Client: What is the target, and where is the site?

Consultant: It is a bacterial macro domain protein. The site combines an exposed strand edge with a largely hydrophobic patch on neighboring helices.

Client: The target sequence is: MGDITKQTTDAIVNAANGTLLGGGGVDGAIHRAAGPELLQECRRIRKEVLNGKELPTGEAVITDGFQLPAKYVIHTVGPVWRGNLEREGELLSNCYQNSLNLAAEKKLKSISFPSISTGVYRFPEELASVIALKTIINFLKRNQLGEVKMVLFSQKDFEIYGQSLKNILSGKEL

The starting minibinder is: MIEVIIRRRKVILYDPSLGIPIKYNLIVIRLIDKETGKPEDFVYEKDGEPPLPEKLMEHIKEILEKEDYEDDDDEIEEEIEQ

Modelled complex:
């Protein structure tokens, strides 16, 4: 859980909720490691950029990393899994796509992602891995961003991502 | 900790048996368990999956192991003999 907070990539991605005001899991770890200025900046964005509204699912915003090794945090809101792969898969893909677009706009050379929506939001890990990998690969086919990293935790993640990569590369789809 | 590292690489292969340079537009991927150091490497080519020459695959693995690394924005030209 704390491993993404130690990444030295130019940006790390926070699996945020729509309030932008912190939470548990990766979000809580990022806020603790970045220090209190991150929350202050998120409050400013909510008030001044979002006009008091929540950040919509699939969307992303960027902040300074403050006390993190990474220069920036990109905050994105993943879908809660309710069983609609078409809609929720699109929203999850938008999280990756919009985060990558912000990194490219800032001319960043590297970015680290957690697995978005697979914790308490319960997106099935196998399906999420395919969406993440396809979105990243398709982005890199058309864009010059140096390195994209997924930071994961368990042997189960190793097995899931390995199988998903084999499936993608066997020509099943990109 | 498990990492998936994904980078773009353009490789120009000079193969004397073919008589012309071959360009590969690659996405190179390393799946690695940082505690064991055990990697799995994957290569995706933009237009499909022709078998890559064995020496090119060895070269790609060397690139992935170096993590030297930071010039992923640059195209890399390689002269690789078969």
């Amino acid at each position: 859980m704390g491993d993404i907070t130690k990444q030295t990539t130019d940006a790390i991605v926070n699996a945020a909720n729509g309030t932008l005001l912190g939470g548990g899991g990766v979000d809580g770890a990022i806020h603790r490691a970045a220090g209190p200025e991150l929350l202050q900046e998120c409050r400013r964005i909510r008030k001044e950029v979002l006009n008091g509204k929540e950040l919509p699912t699939g969307e992303a915003v960027i902040t300074d990393g403050f006390q993190l090794p990474a220069k920036y945090v990109i905050h994105t809101v993943g879908p809660v899994w309710r069983g609609n792969l078409e809609r929720e898969g699109e929203l999850l893909s938008n999280c990756y796509q919009n985060s990558l677009n912000l990194a490219a706009e800032k001319k960043l050379k590297s970015i680290s992602f957690p697995s978005i929506s697979t914790g308490v939001y319960r997106f099935p890990e196998e399906l999420a891995s395919v969406i993440a990998l396809k979105t990243i690969i398709n982005f890199l086919k058309r864009n010059q961003l140096g390195e994209v990293k997924m930071v994961l935790f368990s042997q189960k993640d190793f097995e899931i991502y390995g199988q998903s990569l084999k499936n993608i590369l066997s020509g099943k789809e990109l | 900790m498990i990492e998936v590292i994904i980078r773009r690489r353009k490789v120009i292969l000079y193969d004397p048996s073919l008589g012309i340079p071959i360009k590969y537009n690659l996405i190179v991927i390393r799946l690695i368990d940082k505690e064991t150091g055990k990697p799995e490497d994957f290569v995706y080519e933009k237009d499909g999956e022709p078998p890559l020459p064995e020496k090119l695959m060895e070269h790609i693995k060397e690139i992935l192991e170096k993590e030297d690394y930071e010039d992923d924005d640059d195209e890399i030209e390689e002269e690789i003999e078969q």

Consultant: The binder's first strand pairs with the target's edge, while its second and third cover the helices. All structures and outcomes here are computed, not measured experimentally.

Client: How should Tyr44→Leu/Pro50→Gly rank against the starting design?

Consultant: Above it in predicted binding, so it becomes the incumbent. On the third strand, leucine keeps tyrosine's packing against target Ile137 and Leu169 but loses its contact and hydrogen bond with Lys141. Loop position 50 makes no stable contact either way. Leucine plausibly suits this greasy patch, though neither mutation is isolated.

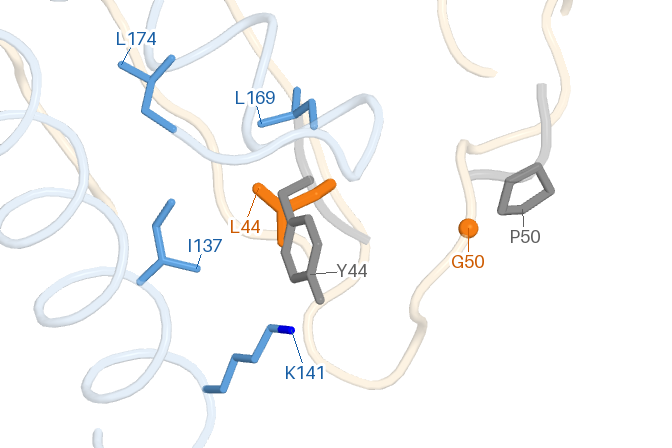
Tyr44→Leu/Pro50→Gly near target Ile137, Lys141 and Leu169, with old side chains gray, new ones orange and target residues blue. In every panel, a dashed line is a polar contact in that particular model; a bond that most other predictions lack is treated as absent in the text.

Client: Is Ile2→Met/Ile6→Val/Glu40→Arg going to bind worse?

Consultant: Yes, far worse by prediction, with no reliable placement. In the incumbent, first-strand Ile2 and Ile6 rest on target Phe158 and Leu140, among others, and third-strand Glu40 forms a salt bridge with target Lys166. Arginine could repel that lysine, and valine may underfill its space.

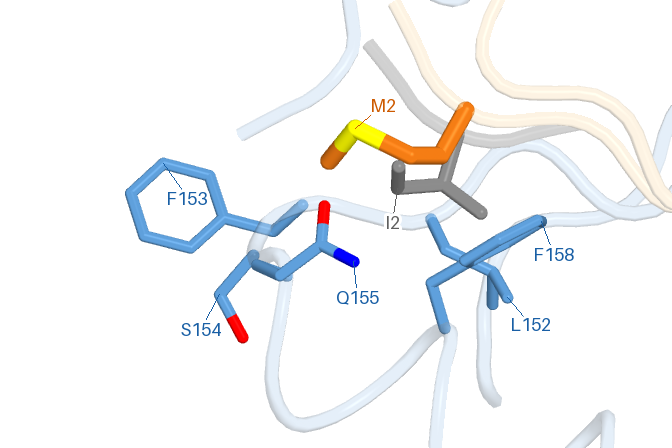
Ile2→Met near target Leu152, Ser154 and Phe158.

Client: Does Glu3→Trp/Leu31→Arg/Lys38→Met weaken the interaction?

Consultant: Yes, the predicted interaction weakens greatly, and the pose becomes uncertain. First-strand Glu3 gives up its salt bridge to target Lys149, and a charge replaces second-strand Leu31, which lies against target Phe158 and Tyr161. Both are likelier causes than the loss of third-strand Lys38, which only grazes that phenylalanine.

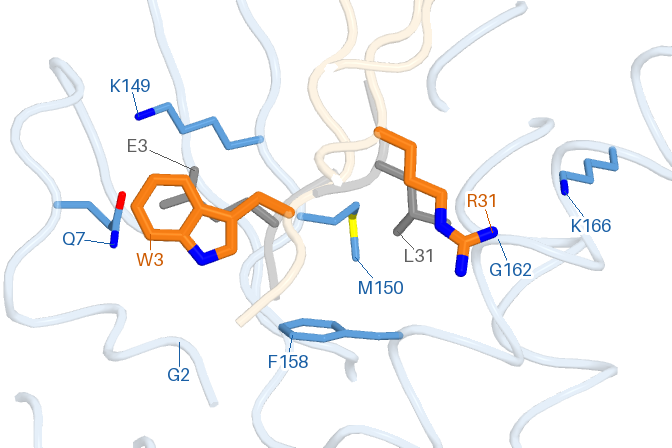
Leu31→Arg/Glu3→Trp near target Lys149, Met150 and Phe158.

Client: Where should Ile2→Leu/Ile6→Asp/Arg8→Leu rank?

Consultant: Far below the incumbent in predicted binding. The binder shifts, and first-strand positions 2, 4 and 6 lose their backbone hydrogen bonds to the target. Leu8 also lacks arginine's bonds to target Asn143 and Gln144. Aspartate against hydrophobic target Leu140 may help unseat the strand.

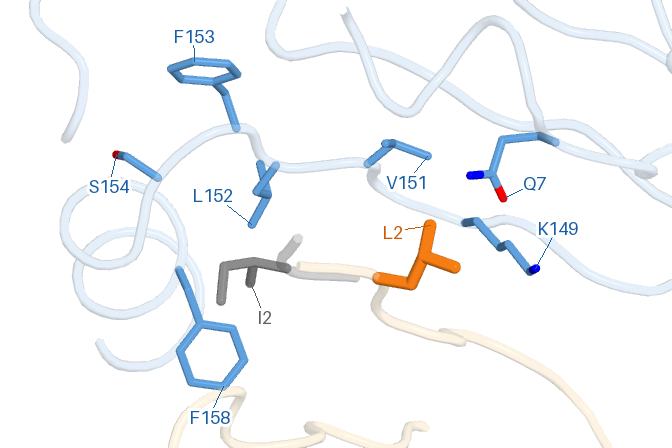
Ile2→Leu near target Lys149, Leu152 and Phe158.

Client: Will Glu3→Leu/Leu31→Tyr/Glu40→Asp bind worse?

Consultant: Yes, it is expected to bind much worse, and no dependable pose emerges. Leucine cannot pair with target Lys149, shorter aspartate may not reach target Lys166, and tyrosine may crowd the aromatic rings that Leu31 fits against.

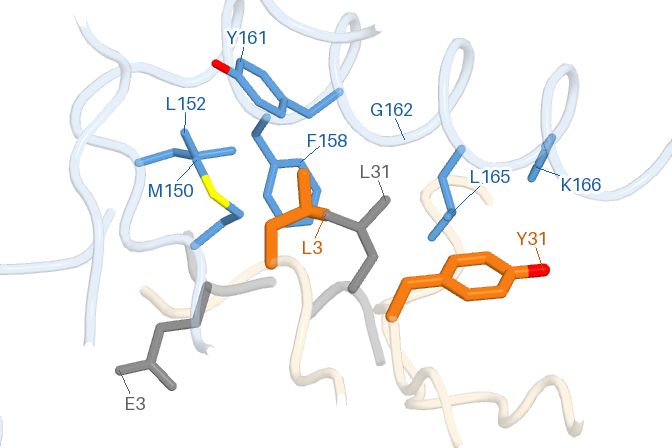
Leu31→Tyr/Glu3→Leu near target Phe158, Tyr161 and Leu165.

Client: Does Val43→Glu/Gly48→Asn loosen the interaction?

Consultant: Yes, predicted binding weakens. Third-strand position 43 skims target Leu169 before and after, while loop position 48 loses a faint contact with target Lys141. Binder Phe42 also leaves target Lys166. These small changes offer no clear explanation.

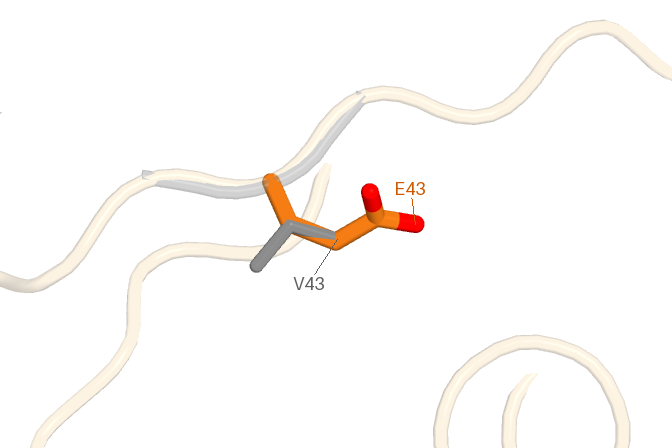
Val43→Glu, with no target residue close enough to draw.

Client: How does Leu31→Asp/Lys46→Arg compare with the incumbent?

Consultant: It is predicted to fall far below, with no settled position on the target. Arginine keeps the charge of loop residue Lys46, which leans on target Lys141. Aspartate is the stronger suspect, since burying it against target Phe158 and Tyr161 should be costly.

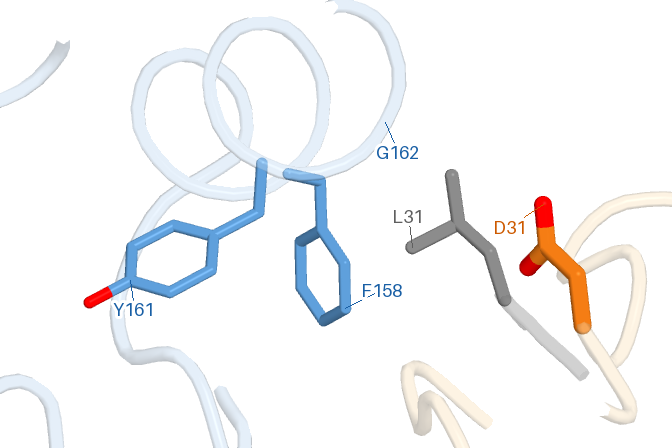
Leu31→Asp near target Phe158, Tyr161 and Gly162.

Client: Is Ile2→Val/Val4→Phe going to be a poorer binder?

Consultant: Yes, much poorer by prediction. Both first-strand positions keep their backbone bonds, but Val2 loses target Phe153 and Ser154. Phe4 reaches beyond valine's partners, target Met150 and Tyr161, to Leu133, Leu165 and others, while binder Leu31 loses that tyrosine. The ring may displace good packing despite touching more.

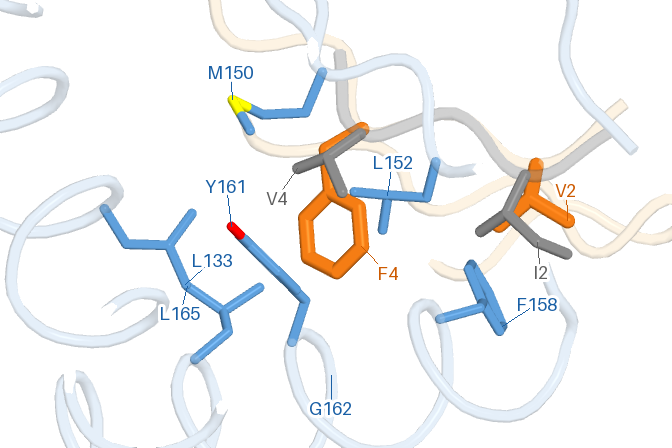
Val4→Phe/Ile2→Val near target Met150, Phe158 and Tyr161.

Client: Does Arg7→Thr/Val43→Ala/Pro51→Glu weaken the interaction?

Consultant: No, the predicted interaction tightens, and this mutant becomes the incumbent. First-strand Thr7 sits against target Glu147 as arginine does, Ala43 still brushes target Leu169, and loop position 51 stays clear. Binder Arg8 even loses its packing on target Leu140. Threonine favors strands, which might help, but the contacts do not explain the gain.

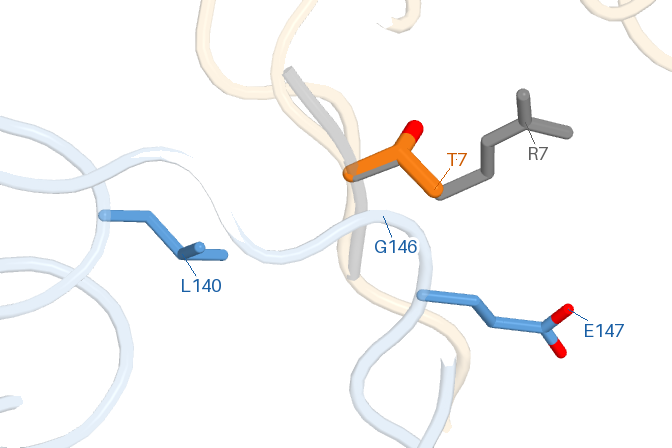
Arg7→Thr near target Leu140, Gly146 and Glu147.

Client: How should Ile27→Trp/Leu31→Trp be ranked?

Consultant: Far below the incumbent in predicted binding, and the pose cannot be trusted. On the second strand, Ile27 meets target Leu140 and Lys141, and Leu31 meets target Phe158 and Tyr161. Two tryptophans are probably too bulky to let the sheet lie against the helices.

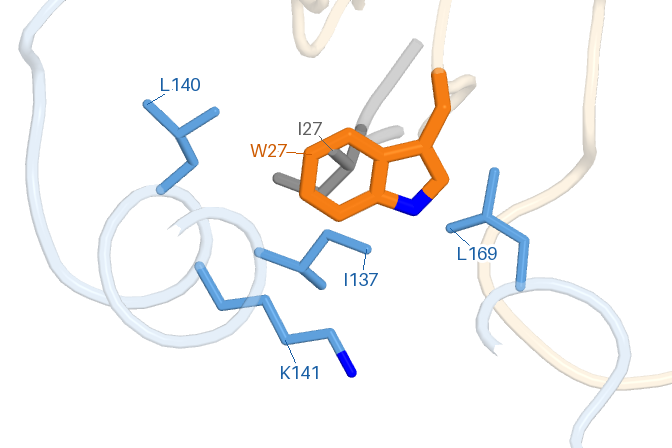
Ile27→Trp near target Ile137, Leu140 and Lys141.

Client: Will Glu3→Gln/Ile27→Met bind worse?

Consultant: Yes, far worse in the prediction, which finds no convincing placement. Glutamine keeps the shape of Glu3 but not its charge opposite target Lys149. Methionine stays hydrophobic beside target Leu140 but lacks isoleucine's strand-favoring branch. Either could matter.

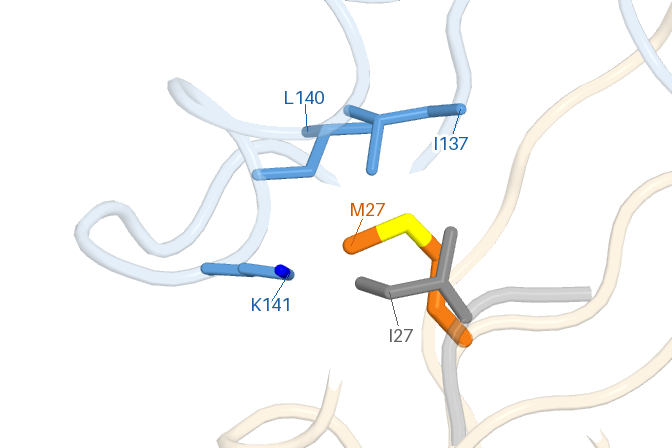
Ile27→Met near target Ile137, Leu140 and Lys141.

Client: Does Val4→Phe/Lys46→Arg/Asp71→Phe weaken the interaction?

Consultant: Yes, modelled binding weakens sharply. Phe4 again reaches target Leu133 and Leu165, and binder Leu31 again loses target Tyr161. Arg46 only grazes target Lys141, where lysine packs, and loop position 71 makes no lasting contact. The repeated pattern suggests crowding at position 4, without isolating it.

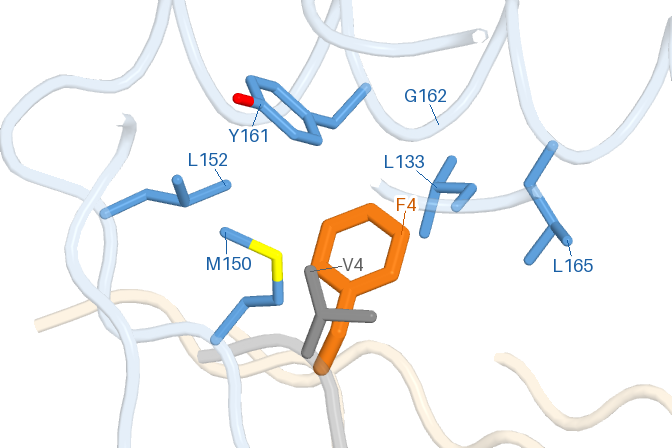
Val4→Phe near target Leu133, Met150 and Tyr161.

Client: Where does Ala43→Pro/Lys46→His stand against the incumbent?

Consultant: Far below it in predicted binding. Both positions keep their contacts, with target Leu169 and Lys141 respectively, but binder Glu40 loses its salt bridge to target Lys166. Proline lacks a backbone hydrogen-bond donor and may distort the third strand, which carries that glutamate.

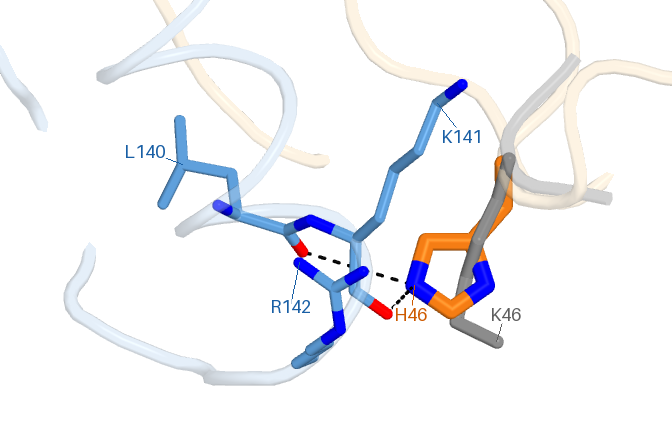
Lys46→His near target Leu140, Lys141 and Arg142.

Client: Is Ile2→Ala/Thr7→Ile going to bind worse?

Consultant: Yes, it is predicted to bind worse. Ala2 keeps its backbone bond to target Leu152 and still touches Phe158, but loses Ser154. Ile7 stays against target Glu147. Nearby, binder Met1 leaves target Val151 and binder Glu3 loses its salt bridge, so alanine may anchor this end of the strand less firmly.

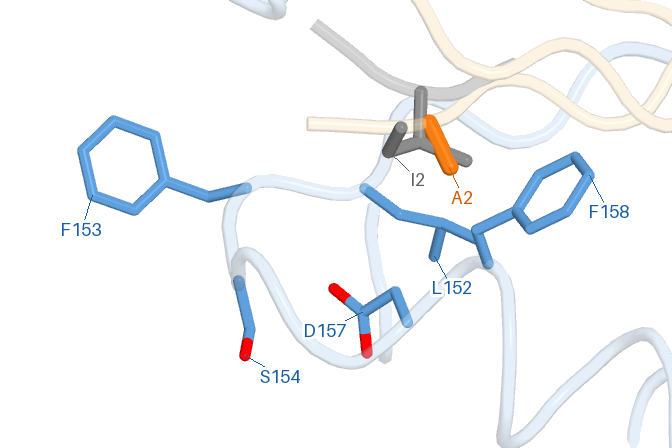
Ile2→Ala near target Leu152, Ser154 and Phe158.

Client: Does Ile29→Glu/Leu44→Met loosen the interaction?

Consultant: Yes, greatly by prediction, leaving the pose unresolved. Second-strand Ile29 lies against target Ile137 and Leu165, and Leu44 shares that target isoleucine. Methionine preserves the hydrophobic character, so a glutamate in this nonpolar patch is the likelier cause.

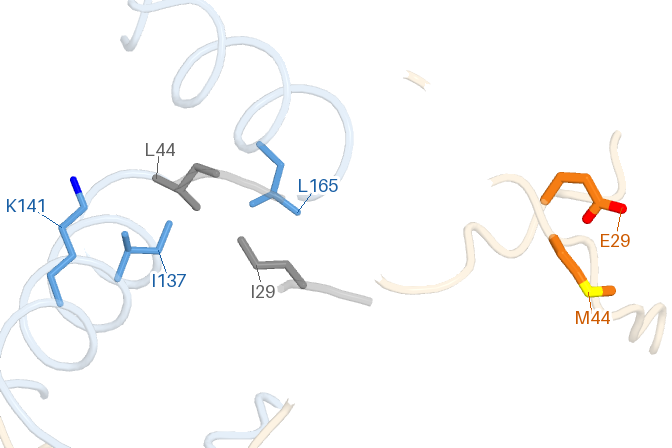
Ile29→Glu/Leu44→Met laid onto the earlier design's pose, near target Ile137, Lys141 and Leu165.

Client: How should Val4→Tyr/Arg8→Leu/Ala43→Asp rank?

Consultant: Far below the incumbent in computed binding, with no credible pose. Tyrosine may crowd the space valine fills beside target Met150 and Tyr161. Leucine cannot make the hydrogen bonds of Arg8 to the backbone of target Leu140 and Asn143, and Asp43 puts a charge near target Leu169. Their shares cannot be separated.

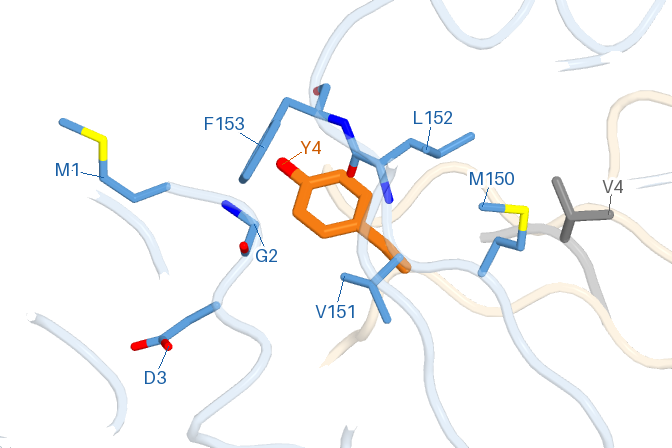
Val4→Tyr laid onto the earlier design's pose, near target Met150, Val151 and Leu152.

Client: Which design is best overall?

Consultant: The one carrying Arg7→Thr/Val43→Ala/Tyr44→Leu/Pro50→Gly/Pro51→Glu. It is predicted to bind far better than the start, with a confidently modelled interface.

Its sequence is: MIEVIITRRKVILYDPSLGIPIKYNLIVIRLIDKETGKPEDFALEKDGEGELPEKLMEHIKEILEKEDYEDDDDEIEEEIEQ

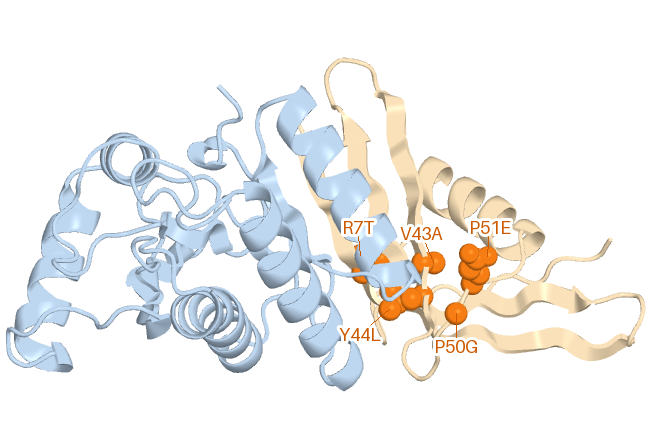
The final complex, with the target pale blue, the binder pale orange and side chains that differ from the start as orange spheres.

Client: What does this target want from a binder?

Consultant: The predictions favor an edge strand in which binder Ile2, Val4 and Ile6 make backbone hydrogen bonds to target Leu152, Met150 and Val148 and supply branched hydrophobic side chains. Over the helices they favor medium-sized aliphatic residues: binder Ile27 on target Leu140, Ile29 and Leu44 on target Ile137, and Leu31 on target Phe158 and Tyr161. Binder Phe42 covers target Leu165 and Leu169.

Around that core, they favor keeping binder Glu3 and Glu40 opposite target Lys149 and Lys166, and binder Arg8 bonded to the target backbone. Every mutant carries several mutations, so these preferences are inferences. On that basis, avoid aromatic rings at binder positions 4, 27 and 31, charges at 6, 29 and 31, shrinking Ile2, and proline at 43.